The target was the S1 motif domain of polyribonucleotide nucleotidyltransferase from Christiangramia forsetii.

Target sequence: GSVYEVKVIKVLDFGAVVEYMDAPGNEVLLHISELAWERTNDVNDVLKLGDVLDVKYFGLDPKTRKDKVSRK

Starting minibinder: SPEAELARILDLLADSVISFLDDAAEASGAEAEDHLRRAGKIVLKNAGRENAGIVFRKVRERAPEDGRVLERLKEIVANQ

Computed backbone of the complex, before any changes:
Amino acid sequence: GSVYEVKVIKVLDFGAVVEYMDAPGNEVLLHISELAWERTNDVNDVLKLGDVLDVKYFGLDPKTRKDKVSRK
Amino acid sequence: SPEAELARILDLLADSVISFLDDAAEASGAEAEDHLRRAGKIVLKNAGRENAGIVFRKVRERAPEDGRVLERLKEIVANQ
């Protein structure tokens, strides 16, 4: 899995919508379960709007047909 | 528009539920139930009871193999 730099553009109760810095307009859900090895109870404890962070890309999710990314 | 934003939230929420169902399927006992209870709370908070059916239909369409755990989630949501 390749590493990509993303920016948090929306915070949700179940994760964050992030945008690839090198491909504006391309958005992906960073799921709450993928924010840390330990359980995250509140996304706002670990991310905020505008944060820039690295995510690892794991391919297309065959069920959702969308990019699968993780911060772990 | 408010309608478009709701549709986007429900679409993302369905994908989130699939992630919780996958975690539940890989766990057992109390751990599996914890994943499902967490998913249920998130569905109710973000979709409400009025839109939960839309979310569950999307999950069934995207992940038909998760039917058993989805039915358990629907039971948990009904009891919350």

The structures and binding effects described here were computed rather than measured, so they are best read as a prediction model's plausible guesses.

## D to Y at position 22

The first variant swapped D to Y at position 22, in the binder's first helix, where the aspartate formed a salt bridge with target K63. Computed binding went down sharply, and the starting design was kept. The tyrosine only grazed K63, and the binder's loop residues A63 and E65 lost their contact with that lysine too. The carboxylate probably held the flexible lysine where the loop could close against it.

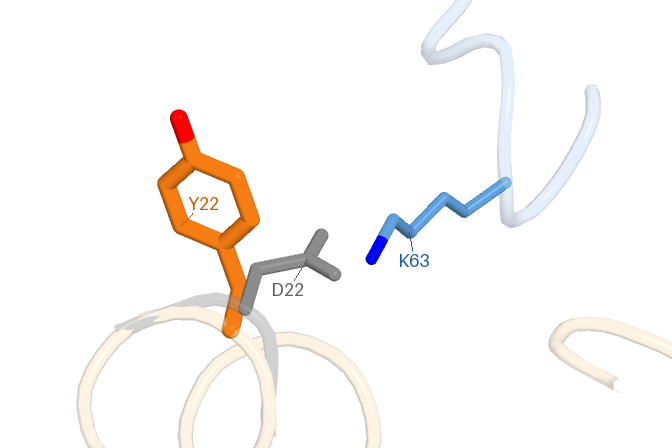
The swap of D (gray) to Y (orange) at binder position 22, with target K63 in blue. Each close-up shows one of several predicted models, with close polar atoms joined by dashes; some don't hold up in repeat predictions, and the text doesn't count them.

## V to L at position 69

Next came V to L at position 69, a site in the fourth helix with no consistent contact with the target. The predicted effect was positive, and this became the best design so far, with L69 carried forward. The leucine made no lasting contact either, so the interface did not explain the gain. Leucine suits a helix better than valine does, and it may have steadied the binder's own fold.

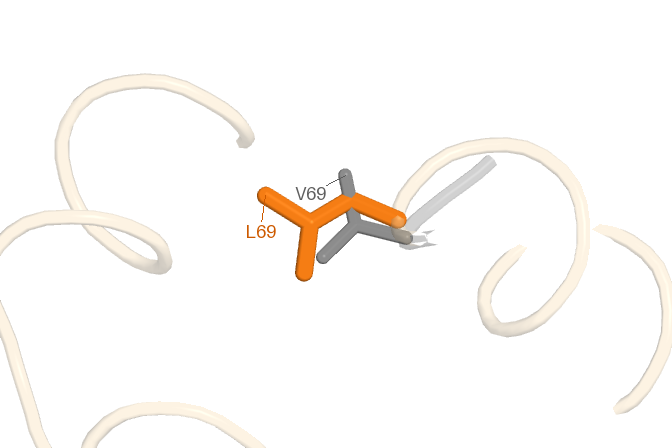
V to L at binder position 69, with no target residue near enough to be drawn.

## R to K at position 38

In the second helix, binder R38 lay against target R39, despite their shared charge, and hydrogen-bonded to the backbone of target T40. Swapping R to K at position 38 was predicted to diminish binding greatly, so the arginine stayed. The lysine remained near the positive charge of R39 but lost both the packing and the hydrogen bond, and a new salt bridge from binder E65 to target K63 did not compensate. The site seemed to need arginine's flat guanidinium group, which can stack on another arginine while donating hydrogen bonds.

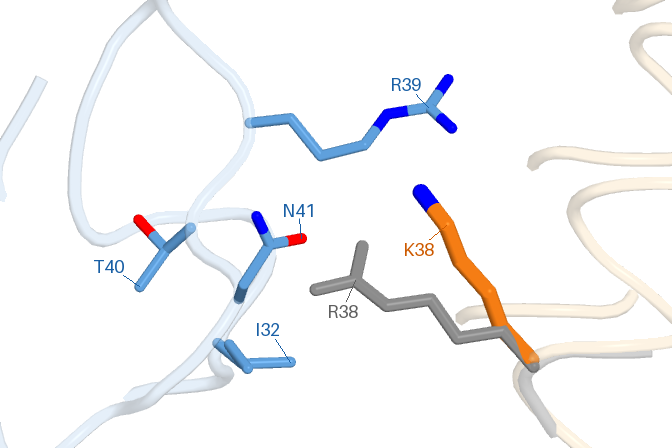
R to K at binder position 38, beside target I32, R39, T40 and N41.

## I to E at position 42

A turn further along that helix, I to E at position 42 replaced a side chain that rested on target F14. This variant was far inferior by the score and was dropped. The glutamate still reached F14, but it also pressed against target D13, which lost its hydrogen bond from binder N46. The salt bridge from binder E65 to target K63 appeared here too. The likely cost was placing an acid against both an aromatic ring and another acid.

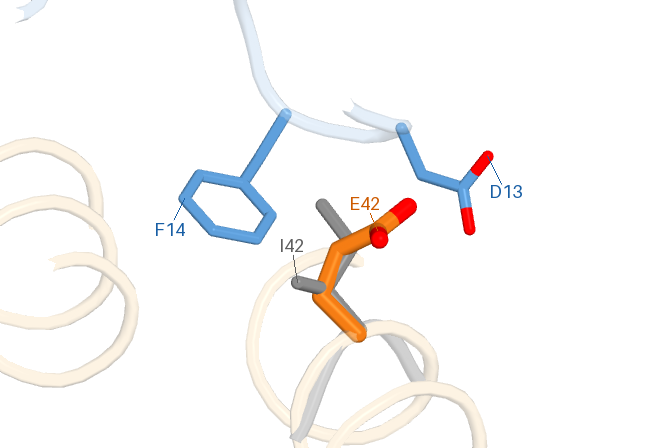
I to E at binder position 42, with target D13 and F14.

## R to Q at position 62

Binder R62, in the third helix, sat close to the like charge of target K66. With R to Q at position 62, computed binding was essentially unchanged, and the swap was not kept. The glutamine removed that pairing of charges and merely brushed target K63 and T64. Any repulsion from the arginine was presumably mild, or offset by something else it contributed.

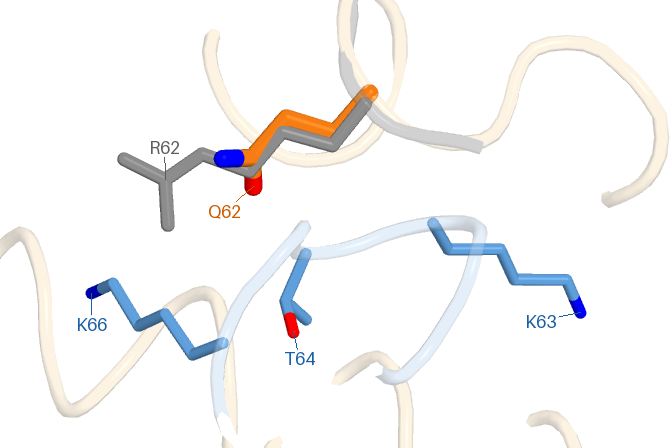
R to Q at binder position 62, near target K63, T64 and K66.

## S to E at position 16

The swap of S to E at position 16 fell in the middle of the first helix, where the serine touched target F14 and hydrogen-bonded to target H31 through both side chain and backbone. The predicted effect was strongly negative, and the serine was retained. The glutamate contacted both target residues and still hydrogen-bonded to H31, but the backbone bond was gone.

Binder S19 and F20 also came off H31, and binder D15 stopped packing against target K66, while binder R8 and I9 gained packing against target E27 and L12, respectively. That pattern suggested a helix pushed out of its seat by a side chain too long for the space.

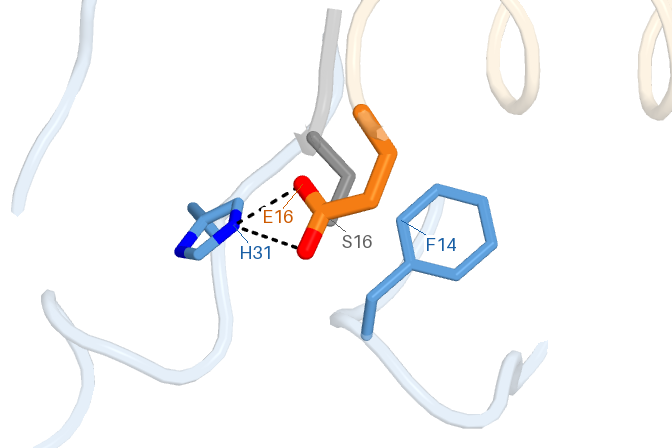
S to E at binder position 16, with target F14 and H31.

## D to W at position 34

Binder D34, in the second helix, formed a salt bridge with target R39. The variant with D to W at position 34 came out about level by the score, leaving the best design so far in place. The tryptophan lay against R39, while binder R38 left that arginine and gained a hydrogen bond to the backbone of target N41. Binder F20 also picked up target I32. An aromatic ring is a reasonable partner for arginine, and the new contacts apparently just repaid those that were lost.

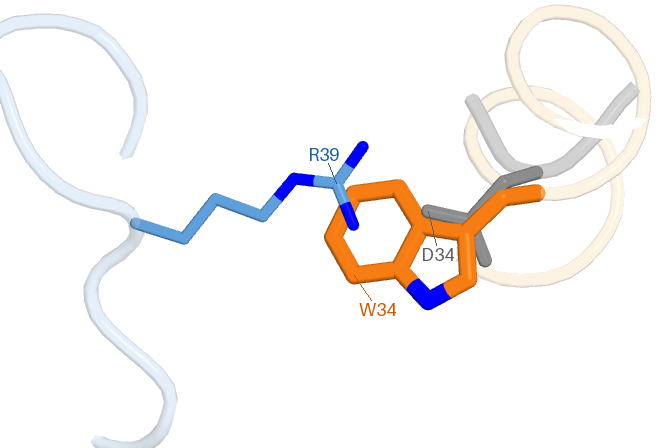
D to W at binder position 34, next to target R39.

## D to Y at position 66

In the loop after the third helix, D to Y at position 66 replaced another salt-bridge partner of target K63. Computed binding went down, and the aspartate stayed. The tyrosine did pack against the lysine, and neighbouring binder E65 took up a salt bridge with it. Those contacts may have cushioned the loss, but the site appeared to prefer an acid.

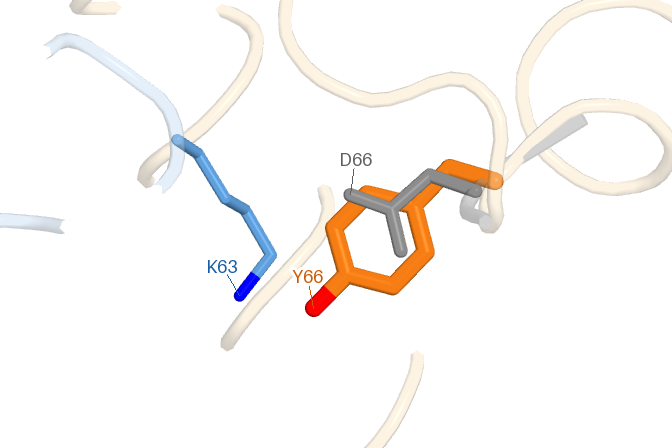
D to Y at binder position 66, with target K63.

## D to Y at position 11

Back in the first helix, binder D11 paired with the charge of target K66. Swapping D to Y at position 11 had a large negative predicted effect, and the variant was set aside. The tyrosine lay along K66 and hydrogen-bonded to it, but the salt bridge was gone, and the lysine no longer packed against binder D15 or sat near binder R62. A neutral hydrogen bond was probably a poor substitute for the charge pair, and the ring may also have displaced the lysine.

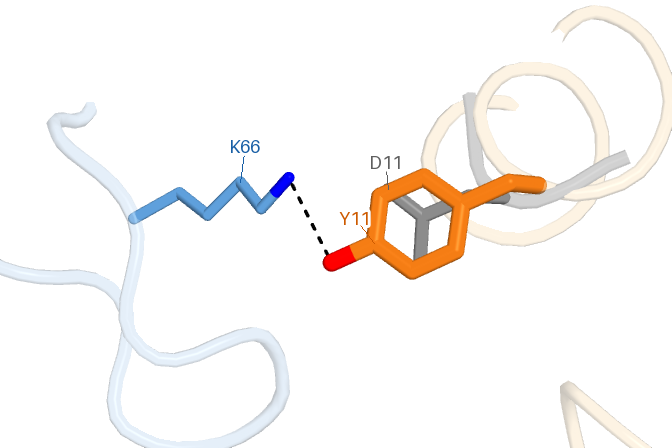
D to Y at binder position 11, beside target K66.

## E to V at position 65

The loop residue E65 of the binder leaned on target K63, and this variant swapped E to V at position 65. Computed binding fell steeply, so the glutamate was kept. The valine had no stable contact with the target. In the binder's first helix, D22 lost its salt bridge to K63, I18 came away from the same lysine, and D15 left target T64, although binder L12 gained target V17. The glutamate seemed to help organize the whole cluster around K63, which a short, branched, uncharged side chain could not do.

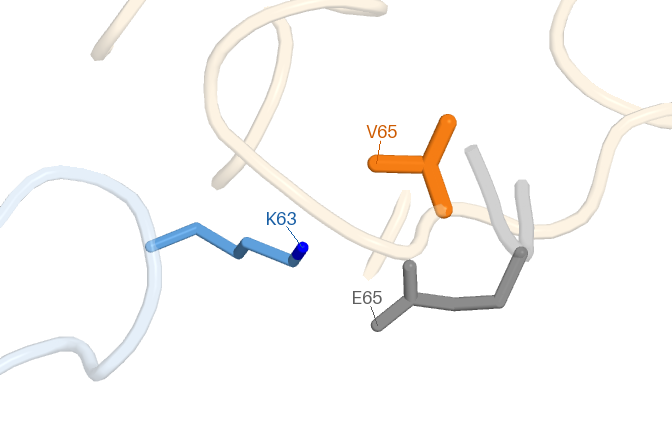
E to V at binder position 65, with target K63.

## A to S at position 27

The swap of A to S at position 27 lay in the loop between the first two helices, where the alanine made no regular contact with the target. The predicted effect was neutral, and the alanine remained. The serine did not engage the target either, and so small a change outside the interface presumably left the fold much as it was.

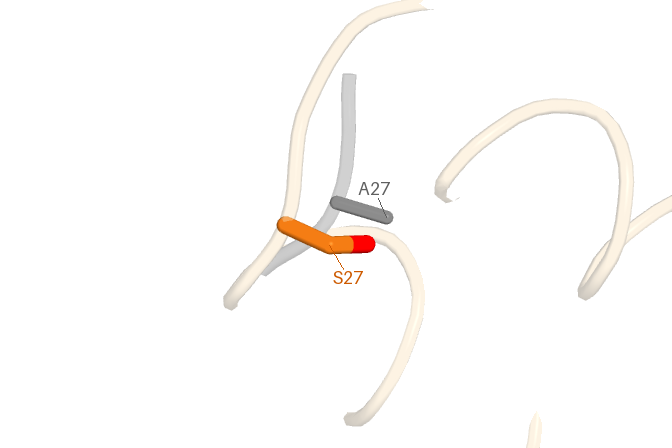
A to S at binder position 27, with no target residue close enough to show.

## F to S at position 20

Binder F20, in the first helix, rested against target H31. The variant carrying F to S at position 20 was much inferior by the score and went no further. The serine fell short of the target, binder S16 lost its backbone hydrogen bond to H31, and binder R38 lost its bond to the backbone of target T40. A salt bridge gained between binder E65 and target K63 did not rescue it. The large ring probably helped seat both helices on this part of the target.

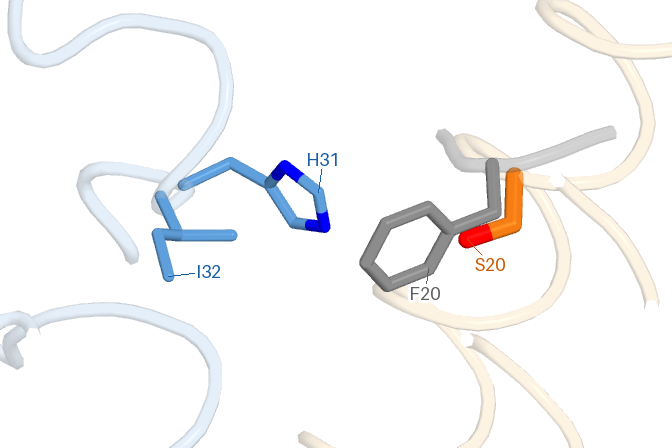
F to S at binder position 20, with target H31 and I32.

## L to F at position 13

Another swap in the first helix, L to F at position 13, changed a leucine that contacted target F14. It was predicted to diminish binding severely, and the leucine stayed. The binder could no longer be placed reliably on the target, so there were no new contacts to interpret. One possibility was that the larger, stiffer ring did not fit beside F14, hydrophobic though it was.

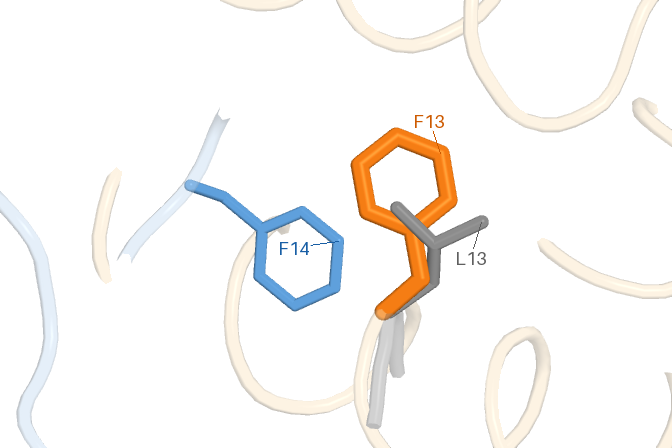
L to F at binder position 13, with target F14.

## L to E at position 12

The adjacent binder residue, L12, also lay against target F14. With L to E at position 12, computed binding dropped a long way, and the variant was discarded. This prediction also failed to settle on a trustworthy arrangement of the complex. By analogy with position 42, a charge was probably unwelcome in the nonpolar shell around F14.

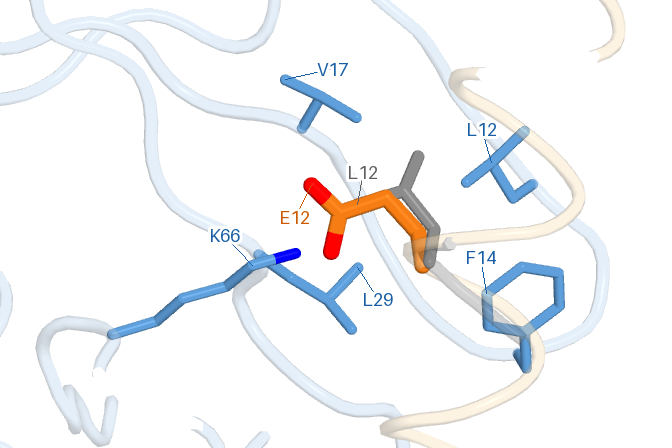
L to E at binder position 12, among the target's L12, F14, V17, L29 and K66.

## E to L at position 65

The swap of E to L at position 65 again replaced the loop glutamate that touched target K63. The result was inferior by the score, though less so than with valine, and E65 was retained. The leucine made no persistent contact with the target, but this time the surrounding contacts survived, which may explain the smaller penalty. Neither hydrophobic residue held on to the lysine, consistent with a preference for an acidic side chain here.

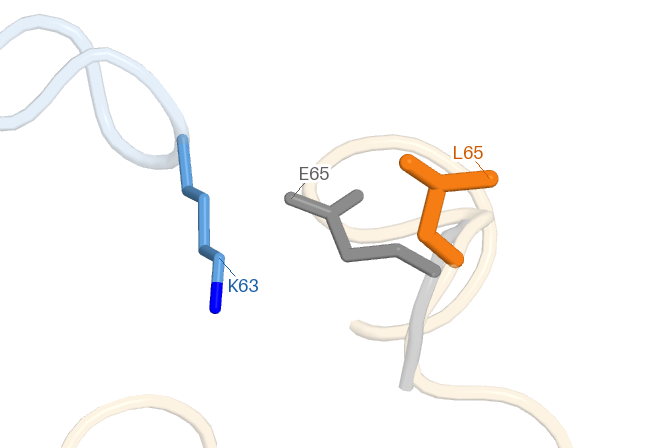
E to L at binder position 65, with target K63.

## S to Y at position 19

Binder S19, in the first helix, touched only target H31. Swapping S to Y at position 19 was predicted to boost binding, and this variant became the best design so far. The tyrosine kept the contact with H31 and extended to target T64 and K68. Its ring likely covered surface that the serine had been too short to reach, without displacing its neighbours.

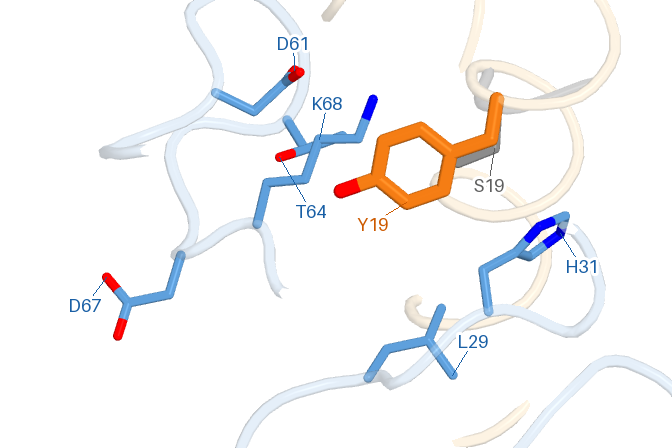
S to Y at binder position 19, with target L29, H31, D61, T64, D67 and K68.

## The final design

The best design overall combined V to L at position 69 with S to Y at position 19. It was far superior to the start by the score, and its interface was predicted with confidence.

Final sequence: SPEAELARILDLLADSVIYFLDDAAEASGAEAEDHLRRAGKIVLKNAGRENAGIVFRKVRERAPEDGRLLERLKEIVANQ

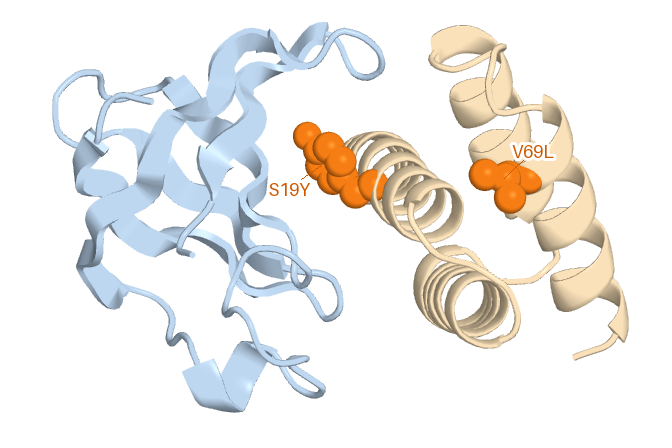
The final complex, with the target in pale blue, the binder in pale orange, and the changed side chains Y19 and L69 as orange spheres.

## What this target wants from a binder

The predictions favored a first helix seated closely on target F14 and H31. Around F14, that meant aliphatic side chains at binder positions 12, 13 and 42. Around H31, it meant a small hydrogen-bonding residue at 16 and aromatic rings at 19 and 20, with Y19 reaching on to target T64 and K68.

Around this core, they favored acids facing the target's lysines: binder D11 for K66, and binder D22, E65 and D66 for K63. Arginine was preferred over lysine at binder position 38, where it reached the target's backbone. Positions 27, 34 and 62 each tolerated the swap tried, and leucine was preferred at 69, away from the interface.

The swaps to avoid, as modelled, were those that put an acid beside target F14, added bulk at binder position 13 or 16, removed the ring at 20, or traded a lysine-facing acid for an aromatic or aliphatic side chain.